# Shaping a minibinder against a DUF3253 protein

The target is a DUF3253 domain-containing protein from Betaproteobacteria.

Target sequence: MDKQLVIAVAAQIRDYLSRRPHASDTAEGIHQWWICWDTTPEAISVTIAALEHLESKDLIAQWKSGNRMIWRRSVTRQSNGPALPDRMKTMGEI

The 90-residue starting binder: MSLFELIDLLSDSDIRKILKKLGDYDKIDEDEFVDLVLEILEENGIKVSKKELRVYYKEFVELFEEAKGVKDPEERIDKFFETLDEERKQ

In silico complex, binder last:
């Protein structure tokens, strides 16, 4: 999988969401409507890799709707404060 | 129950299908709206009663009617999404 291609497609998805923050679609819909393909569309696996890349950065999220997954902009409440037991485990005994 | 509860069950691609189908009619009939949306939801494994769907008819039609002044079908769909996004900011 060409990493530069995946990043370019991820950038188009990000740009689309900046214009339409409430947009949501399946991977197939995103492949068809959010990405501007020059000539022949790439395989959908490229779009899925781009979505997974954005998901790993918490920029997009997926959730189940019926028998399919829908992707939309991640709404980060932003708190990454883990529970105290996790901190205790990392730091050892107090 | 707000229209956005229905919208959140649908993908934008589903909404595009609905808008294209409804654009073929001079006026949106409530039964036709309900049957079309139900068909799409059932295709995606989502069970909703016709009674529940009728609740959304008036609000959906109001949004669609704002876009009907736009002659080009693709611009009409874009207008519908623009209006929907604007209402979500509230």
């Amino acid at each position: 999988m060409d990493k530069q291609l995946v990043i370019a497609v991820a950038a188009q998805i990000r740009d689309y969401l900046s214009r339409r923050p409430h947009a949501s679609d399946t991977a197939e819909g995103i492949h068809q409507w959010w990405i501007c393909w020059d000539t022949t569309p790439e395989a959908i696996s490229v779009t899925i890799a781009a979505l997974e890349h954005l998901e790993s950065k918490d920029l997009i999220a997926q959730w189940k709707s019926g028998n399919r997954m829908i992707w939309r902009r991640s709404v980060t409440r932003q708190s990454n404060g883990p529970a105290l037991p996790d901190r205790m485990k990392t730091m050892g005994e107090i | 129950m707000s229209l956005f509860e229905l919208i959140d069950l649908l993908s934008d691609s589903d909404i595009r299908k609905i808008l294209k189908k409804l654009g073929d009619y001079d006026k949106i009939d409530e039964d036709e709206f309900v049957d079309l949306v139900l068909e799409i939801l059932e295709e995606n494994g989502i069970k909703v009663s016709k009674k529940e769907l009728r609740v959304y008819y008036k609000e959906f039609v109001e949004l669609f009617e704002e876009a009907k002044g736009v002659k080009d079908p693709e611009e009409r769909i874009d207008k519908f999404f623009e209006t929907l996004d604007e209402e979500r900011k509230q």

The site includes target helix residues Y16 and W33, a loop from target R20 to D25, and a strand-and-loop stretch from target S65 to I70. All structures and outcomes here are computed, not measured.

Each mutant is compared with the template, the best design so far, and its changes are dropped unless stated otherwise. Residues not marked as the target's are the binder's.

## The helices and loops facing the site

Problem: Does L to F at position 9, with R to Q at position 16, leave binding intact?

Solution: No, predicted binding is badly impaired. In helix 1, F9 keeps the backbone hydrogen bonds to target S65 and R68. In helix 2, Q16 only grazes target W33, where R16 rested. Arginine pairs well with aromatic rings, so its loss may contribute.

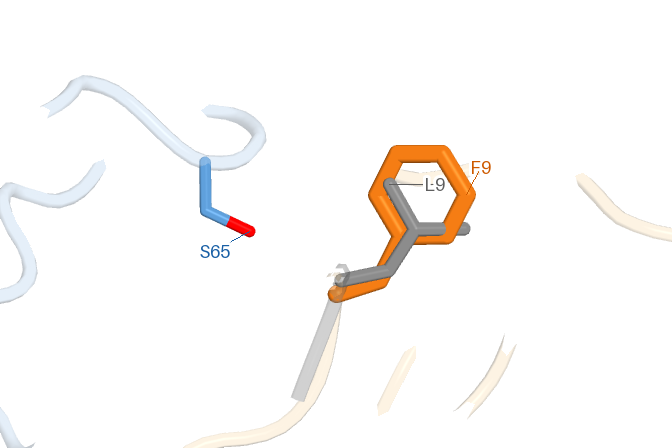
L to F at position 9 near target S65, with the old side chain gray, the new orange and the target blue. In every panel, a dashed line is a polar contact in that particular model; the text follows the consensus of the predictions, so the two can differ.

Problem: Is binding impaired by N to W at position 44 and F to R at position 81?

Solution: Yes, it is predicted to weaken. In helix 3, W44 loses asparagine's hydrogen bond to target R68. In helix 5, R81 trades target R20 for target H22, perhaps through charge repulsion, and D85 loses its salt bridge to target R20.

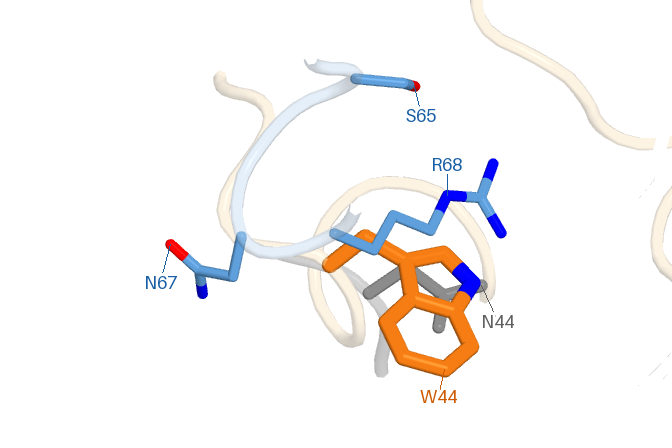
N to W at position 44, with target N67 and R68.

Problem: Do D to H at position 12 and G to Q at position 45 compromise binding?

Solution: Yes, modelled binding suffers. Loop residue Q45 gains contact with target N67, but H12 in helix 2 gives up aspartate's salt bridge to target R20, apparently without enough compensation.

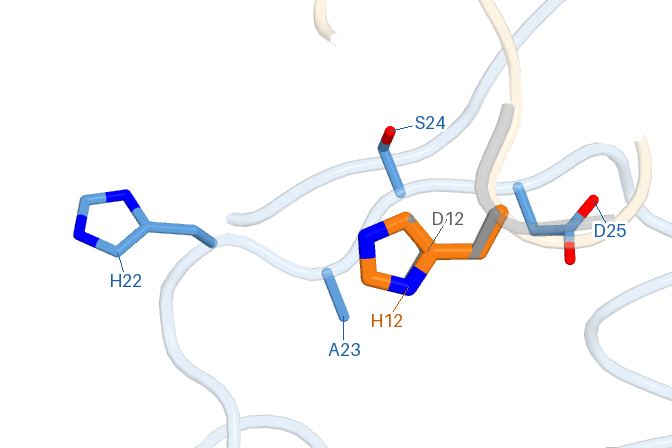
D to H at position 12, with target A23 and S24.

Problem: How is binding affected by L to M at position 9 and S to E at position 11?

Solution: Very negatively, in the prediction. M9 loses the backbone bonds to target S65 and R68. Loop residue E11 loses serine's hydrogen bond to target D25 and sets acid beside acid, a likely penalty.

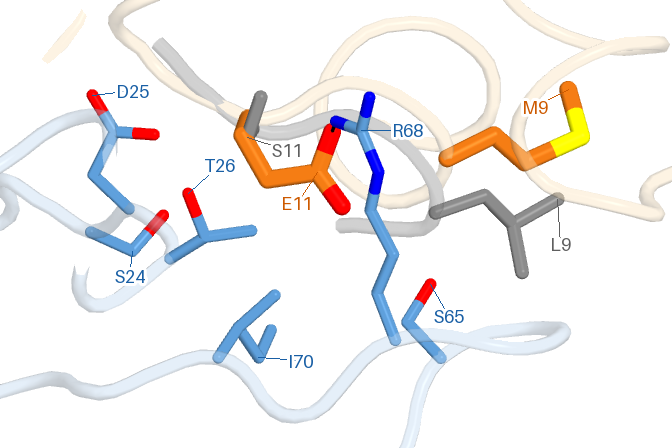
L to M at position 9 and S to E at position 11, with target D25 and S65.

Problem: Do R to N at position 16 and I to D at position 46 make the binder stick better?

Solution: No, predicted binding is much worse. N16 still touches target W33, but D46 largely loses isoleucine's packing against target S65 and G66. A charge may suit this loop position poorly.

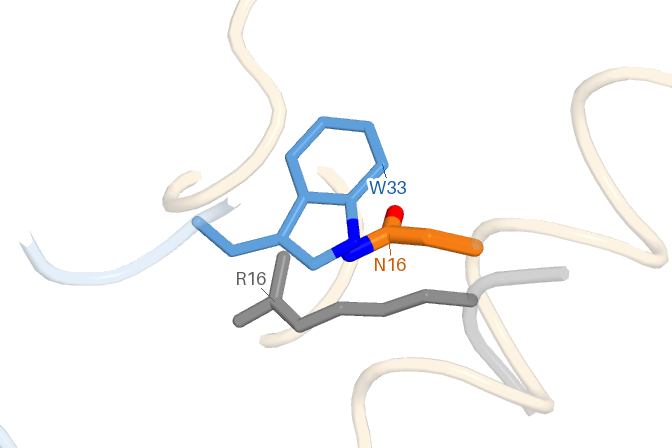
R to N at position 16, with target W33.

## Around the target's R20 and H22

Problem: Does N to W at position 44, with D to Y at position 85, leave binding intact?

Solution: No, computed binding declines. W44 again lacks the hydrogen bond to target R68. Y85 leans on target H22, while target R20 loses its salt bridges to binder positions 12 and 85.

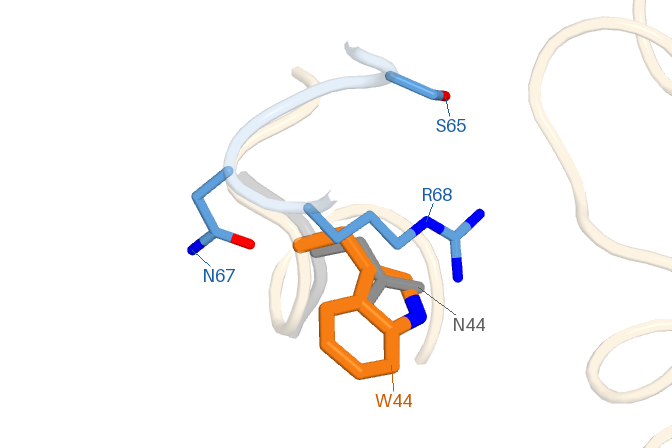
N to W at position 44, with target N67 and R68.

Problem: Is binding impaired by D to H at position 12, R to Q at position 76 and D to E at position 85?

Solution: Not at all; predicted binding is enhanced, and this mutant becomes the template. Positions 12 and 85 surrender their salt bridges to target R20, but D78 forms one. H12 hydrogen-bonds to target Y16. E85 lies along target R20 to H22 and hydrogen-bonds to that histidine's backbone and side chain, plausibly through its longer reach. Position 76 has no steady contact either way, and no change can be credited alone.

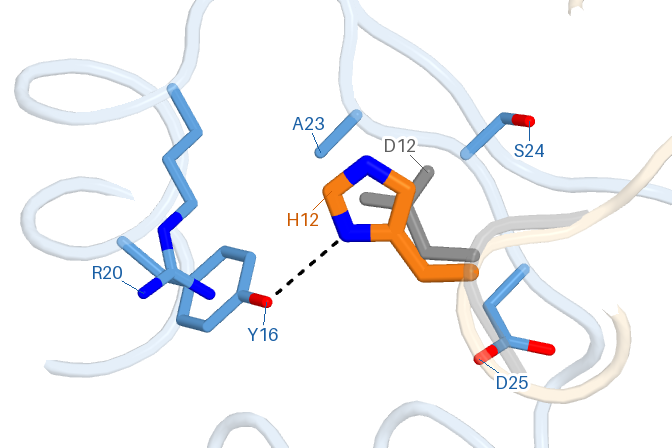
D to H at position 12, with target Y16, R20 and S24.

Problem: Do E to T at position 52 and E to H at position 85 compromise binding?

Solution: Yes, severely, as modelled. Position 52 in helix 4 stays off the interface. H85 touches target H22 without glutamate's hydrogen bonds, the likelier cause.

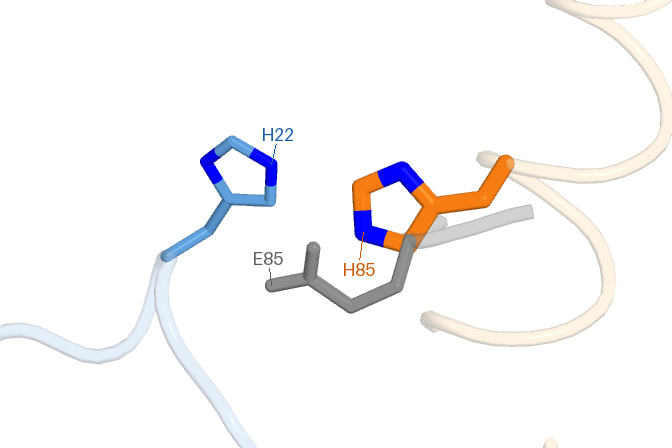
E to H at position 85, with target H22.

Problem: How is binding affected by S to H at position 13, G to L at position 45 and E to S at position 85?

Solution: Predicted binding falls sharply. No reliable bound arrangement emerges, so the cause is uncertain, though the replaced S13 and E85 hydrogen-bond to target D25 and H22, respectively, in the template.

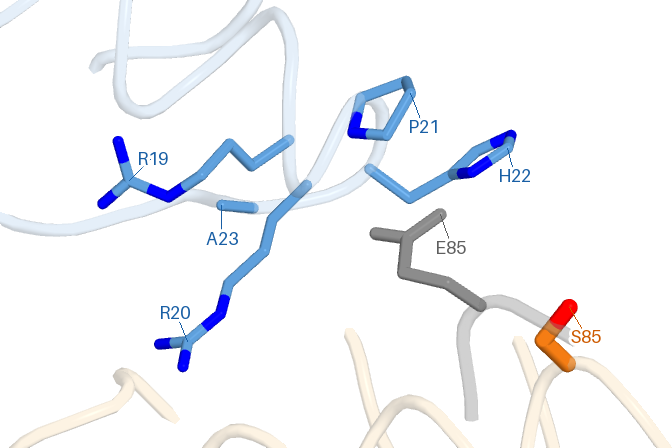
E to S at position 85, overlaid on the template's pose near target R20 and H22.

Problem: Do E to D at position 43 and E to L at position 85 tighten binding?

Solution: No, it is expected to be far weaker. D43 in helix 3 keeps the backbone bond to target N67. Nonpolar L85 cannot reproduce glutamate's hydrogen bonds and loses steady contact, and the binder shifts.

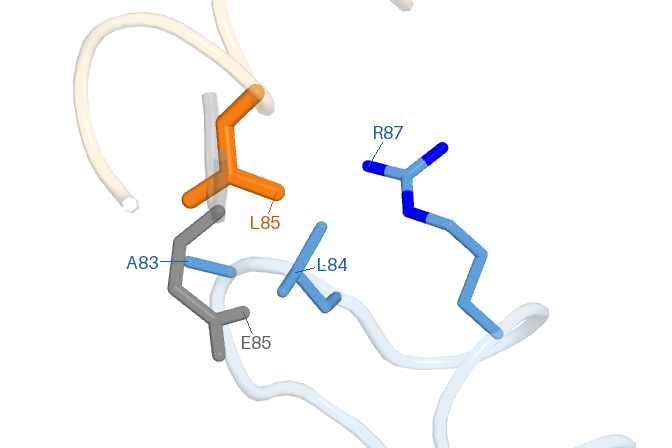
E to L at position 85, with target A83, L84 and R87.

Problem: Does F to L at position 81, with E to D at position 82, leave binding intact?

Solution: Yes, and predicted binding improves, making this the template. L81 rests against target R20 as phenylalanine did, while D82 adds a salt bridge to it where E82 had no steady contact. That bridge may explain the gain, though the smaller leucine could help.

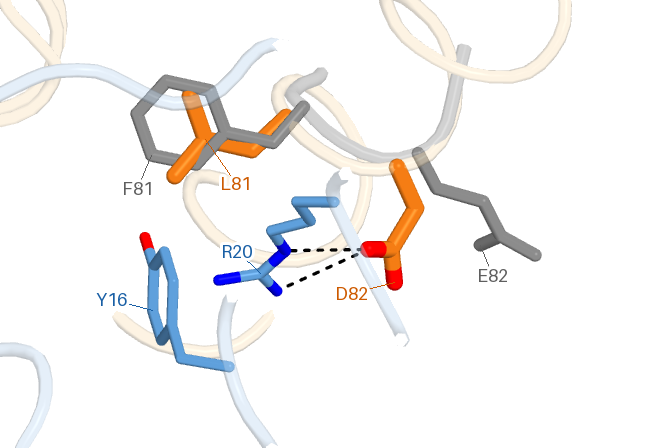
F to L at position 81 and E to D at position 82, with target Y16 and R20.

## The loop facing the target's D25

Problem: Is binding impaired by S to T at position 11 and E to K at position 39?

Solution: No, predicted binding is essentially preserved. T11 retains a hydroxyl and the hydrogen bond to target D25, adding contact with target S24 and I70. Position 39 in helix 3 remains uninvolved, and the template stands.

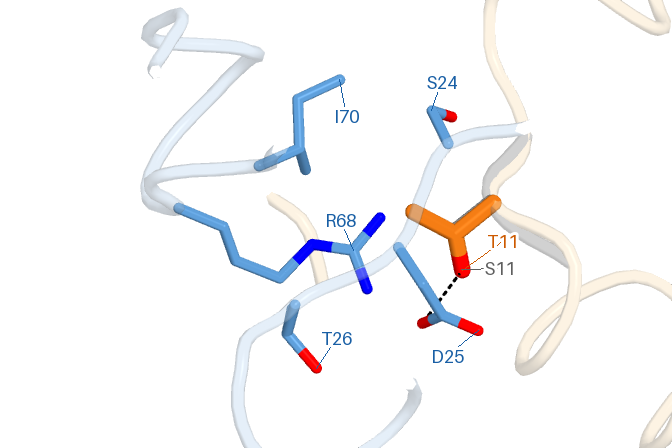
S to T at position 11, with target D25 and I70.

Problem: Do S to T at position 11 and K to V at position 21 compromise binding?

Solution: Yes, modelled binding drops steeply. Here T11 lacks the hydrogen bond to target D25, and E43 and N44 lose their backbone bonds to target N67. Position 21 in helix 2 has no steady contact, so any effect is presumably indirect.

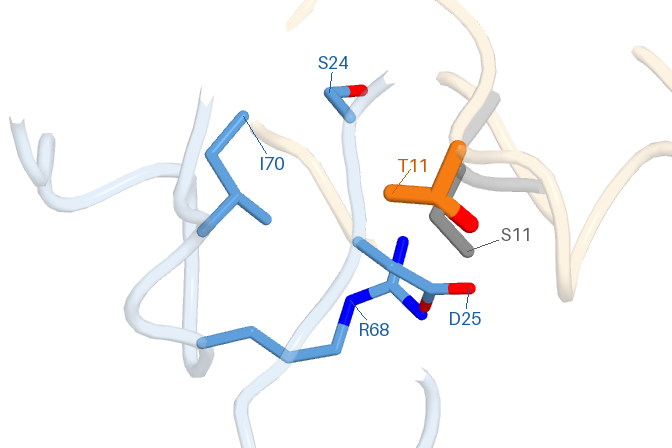
S to T at position 11, with target S24 and D25.

Problem: How is binding affected by S to T at position 11 and K to G at position 27?

Solution: Negatively, by prediction. T11 again touches target D25 without serine's hydrogen bond. Position 27 lies outside the interface, where glycine might loosen its loop.

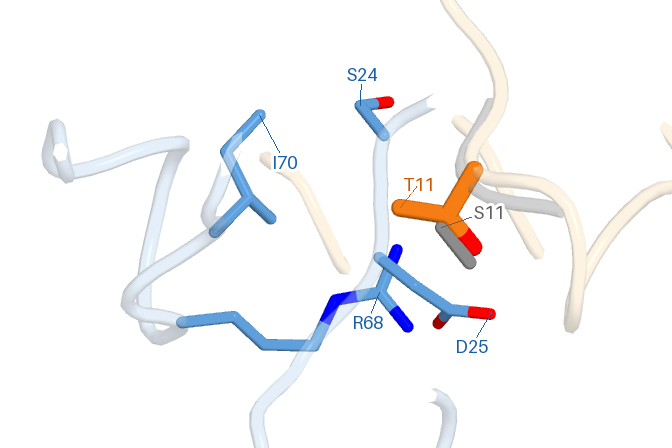
S to T at position 11, with target D25 and R68.

## Helix 2, helix 5 and their surroundings

Problem: Do R to V at position 16 and G to S at position 45 strengthen the grip?

Solution: No, predicted binding is much weaker. V16 still meets target W33, a close approach of like charges with target R20 disappears, and S45 gains a hydrogen bond to target N67. These contacts do not explain the loss.

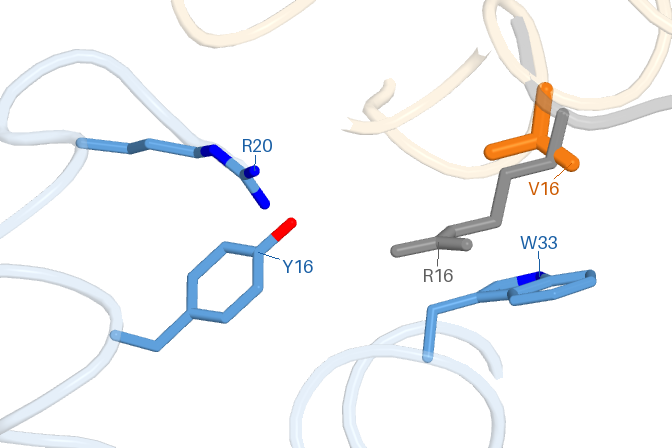
R to V at position 16, with target R20 and W33.

Problem: Does D to S at position 8, with D to I at position 82, leave binding intact?

Solution: No, computed binding is greatly impaired. Position 8 in helix 1 goes from no steady contact to brushing target W63 and P85. I82 forfeits the salt bridge to target R20, a probable cost; the binder shifts, and H12 leaves target Y16.

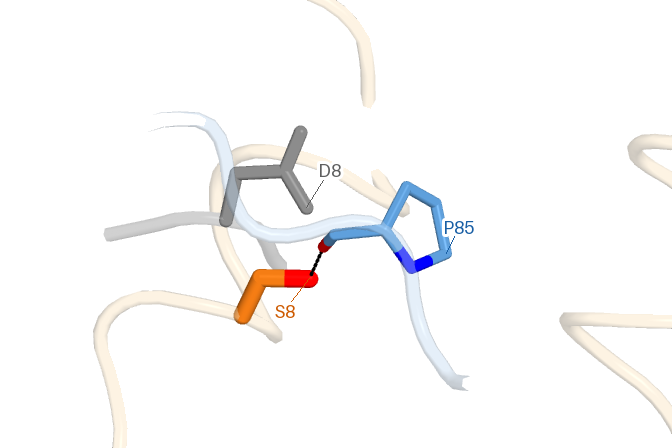
D to S at position 8, with target P85.

Problem: Is binding impaired by S to K at position 13, L to V at position 81 and E to M at position 85?

Solution: Yes, heavily, in a prediction that cannot place the binder reliably. Removing the side chains that hydrogen-bond to target D25 and H22 is one possible reason.

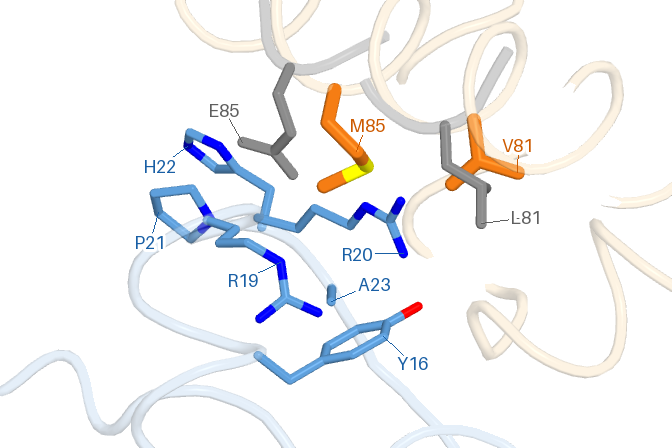
L to V at position 81 and E to M at position 85, overlaid on the template's pose near target R20 and H22.

Problem: Do S to T at position 11, E to A at position 59 and E to Q at position 74 compromise binding?

Solution: Yes, predicted binding weakens. Position 59 stays out of contact and position 74 still skims target W33. T11 lacks the hydrogen bond to target D25, which may account for the decline.

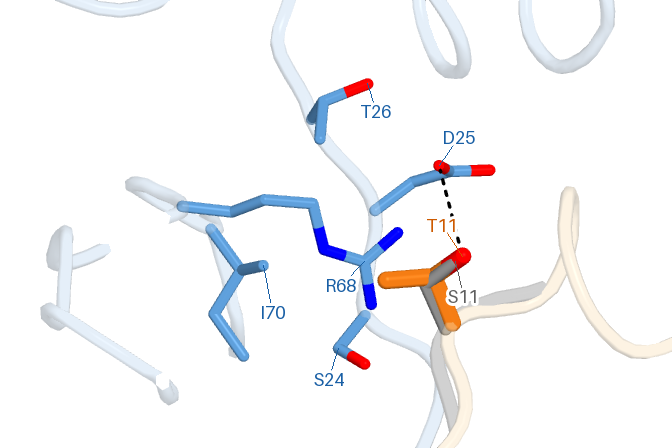
S to T at position 11, with target S24 and D25.

Problem: How is binding affected by D to W at position 8, H to N at position 12 and D to E at position 78?

Solution: Very negatively, as computed. W8 reaches target R72 and E78 keeps the bridge to target R20, but N12 loses histidine's hold on target Y16. The binder shifts, and L81 and D82 part from target R20, losses that seem to outweigh the gains.

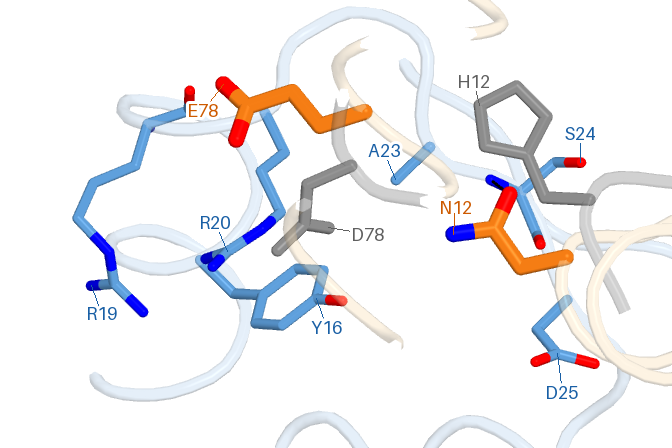
H to N at position 12 and D to E at position 78, with target Y16 and R20.

## The whole interface

The best design overall carries D to H at position 12, R to Q at position 76, F to L at position 81, E to D at position 82 and D to E at position 85.

Final sequence: MSLFELIDLLSHSDIRKILKKLGDYDKIDEDEFVDLVLEILEENGIKVSKKELRVYYKEFVELFEEAKGVKDPEEQIDKFLDTLEEERKQ

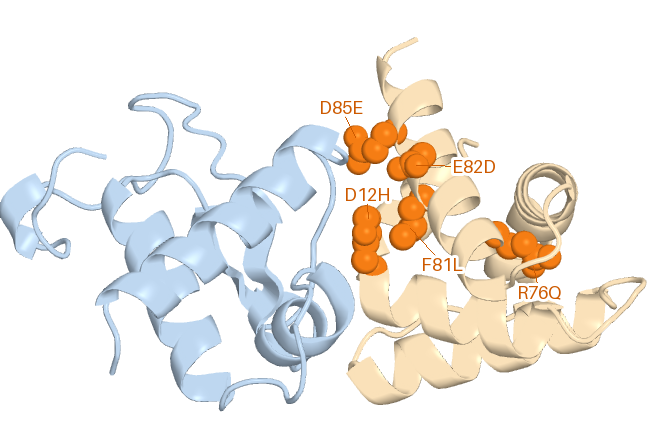
The final complex, with the target pale blue, the binder pale orange and changed side chains as orange spheres.

The predictions favor surrounding target R20 with acids at binder positions 78 and 82 and a nonpolar side chain at 81. They favor glutamate at 85 to hydrogen-bond with target H22, and histidine at 12 when it also engages target Y16. Small hydroxyl side chains at 11 and 13 suit target D25. R16 rests on target W33, D14 pairs with target R68, and N44 bonds to target N67 and R68.

Mutants fare worse in the predictions when they replace E85, D82, R16 or N44, enlarge S13, or put an acid at 11 or 46, and threonine at 11 holds its hydrogen bond inconsistently. Because these changes always come with others, each preference remains an inference.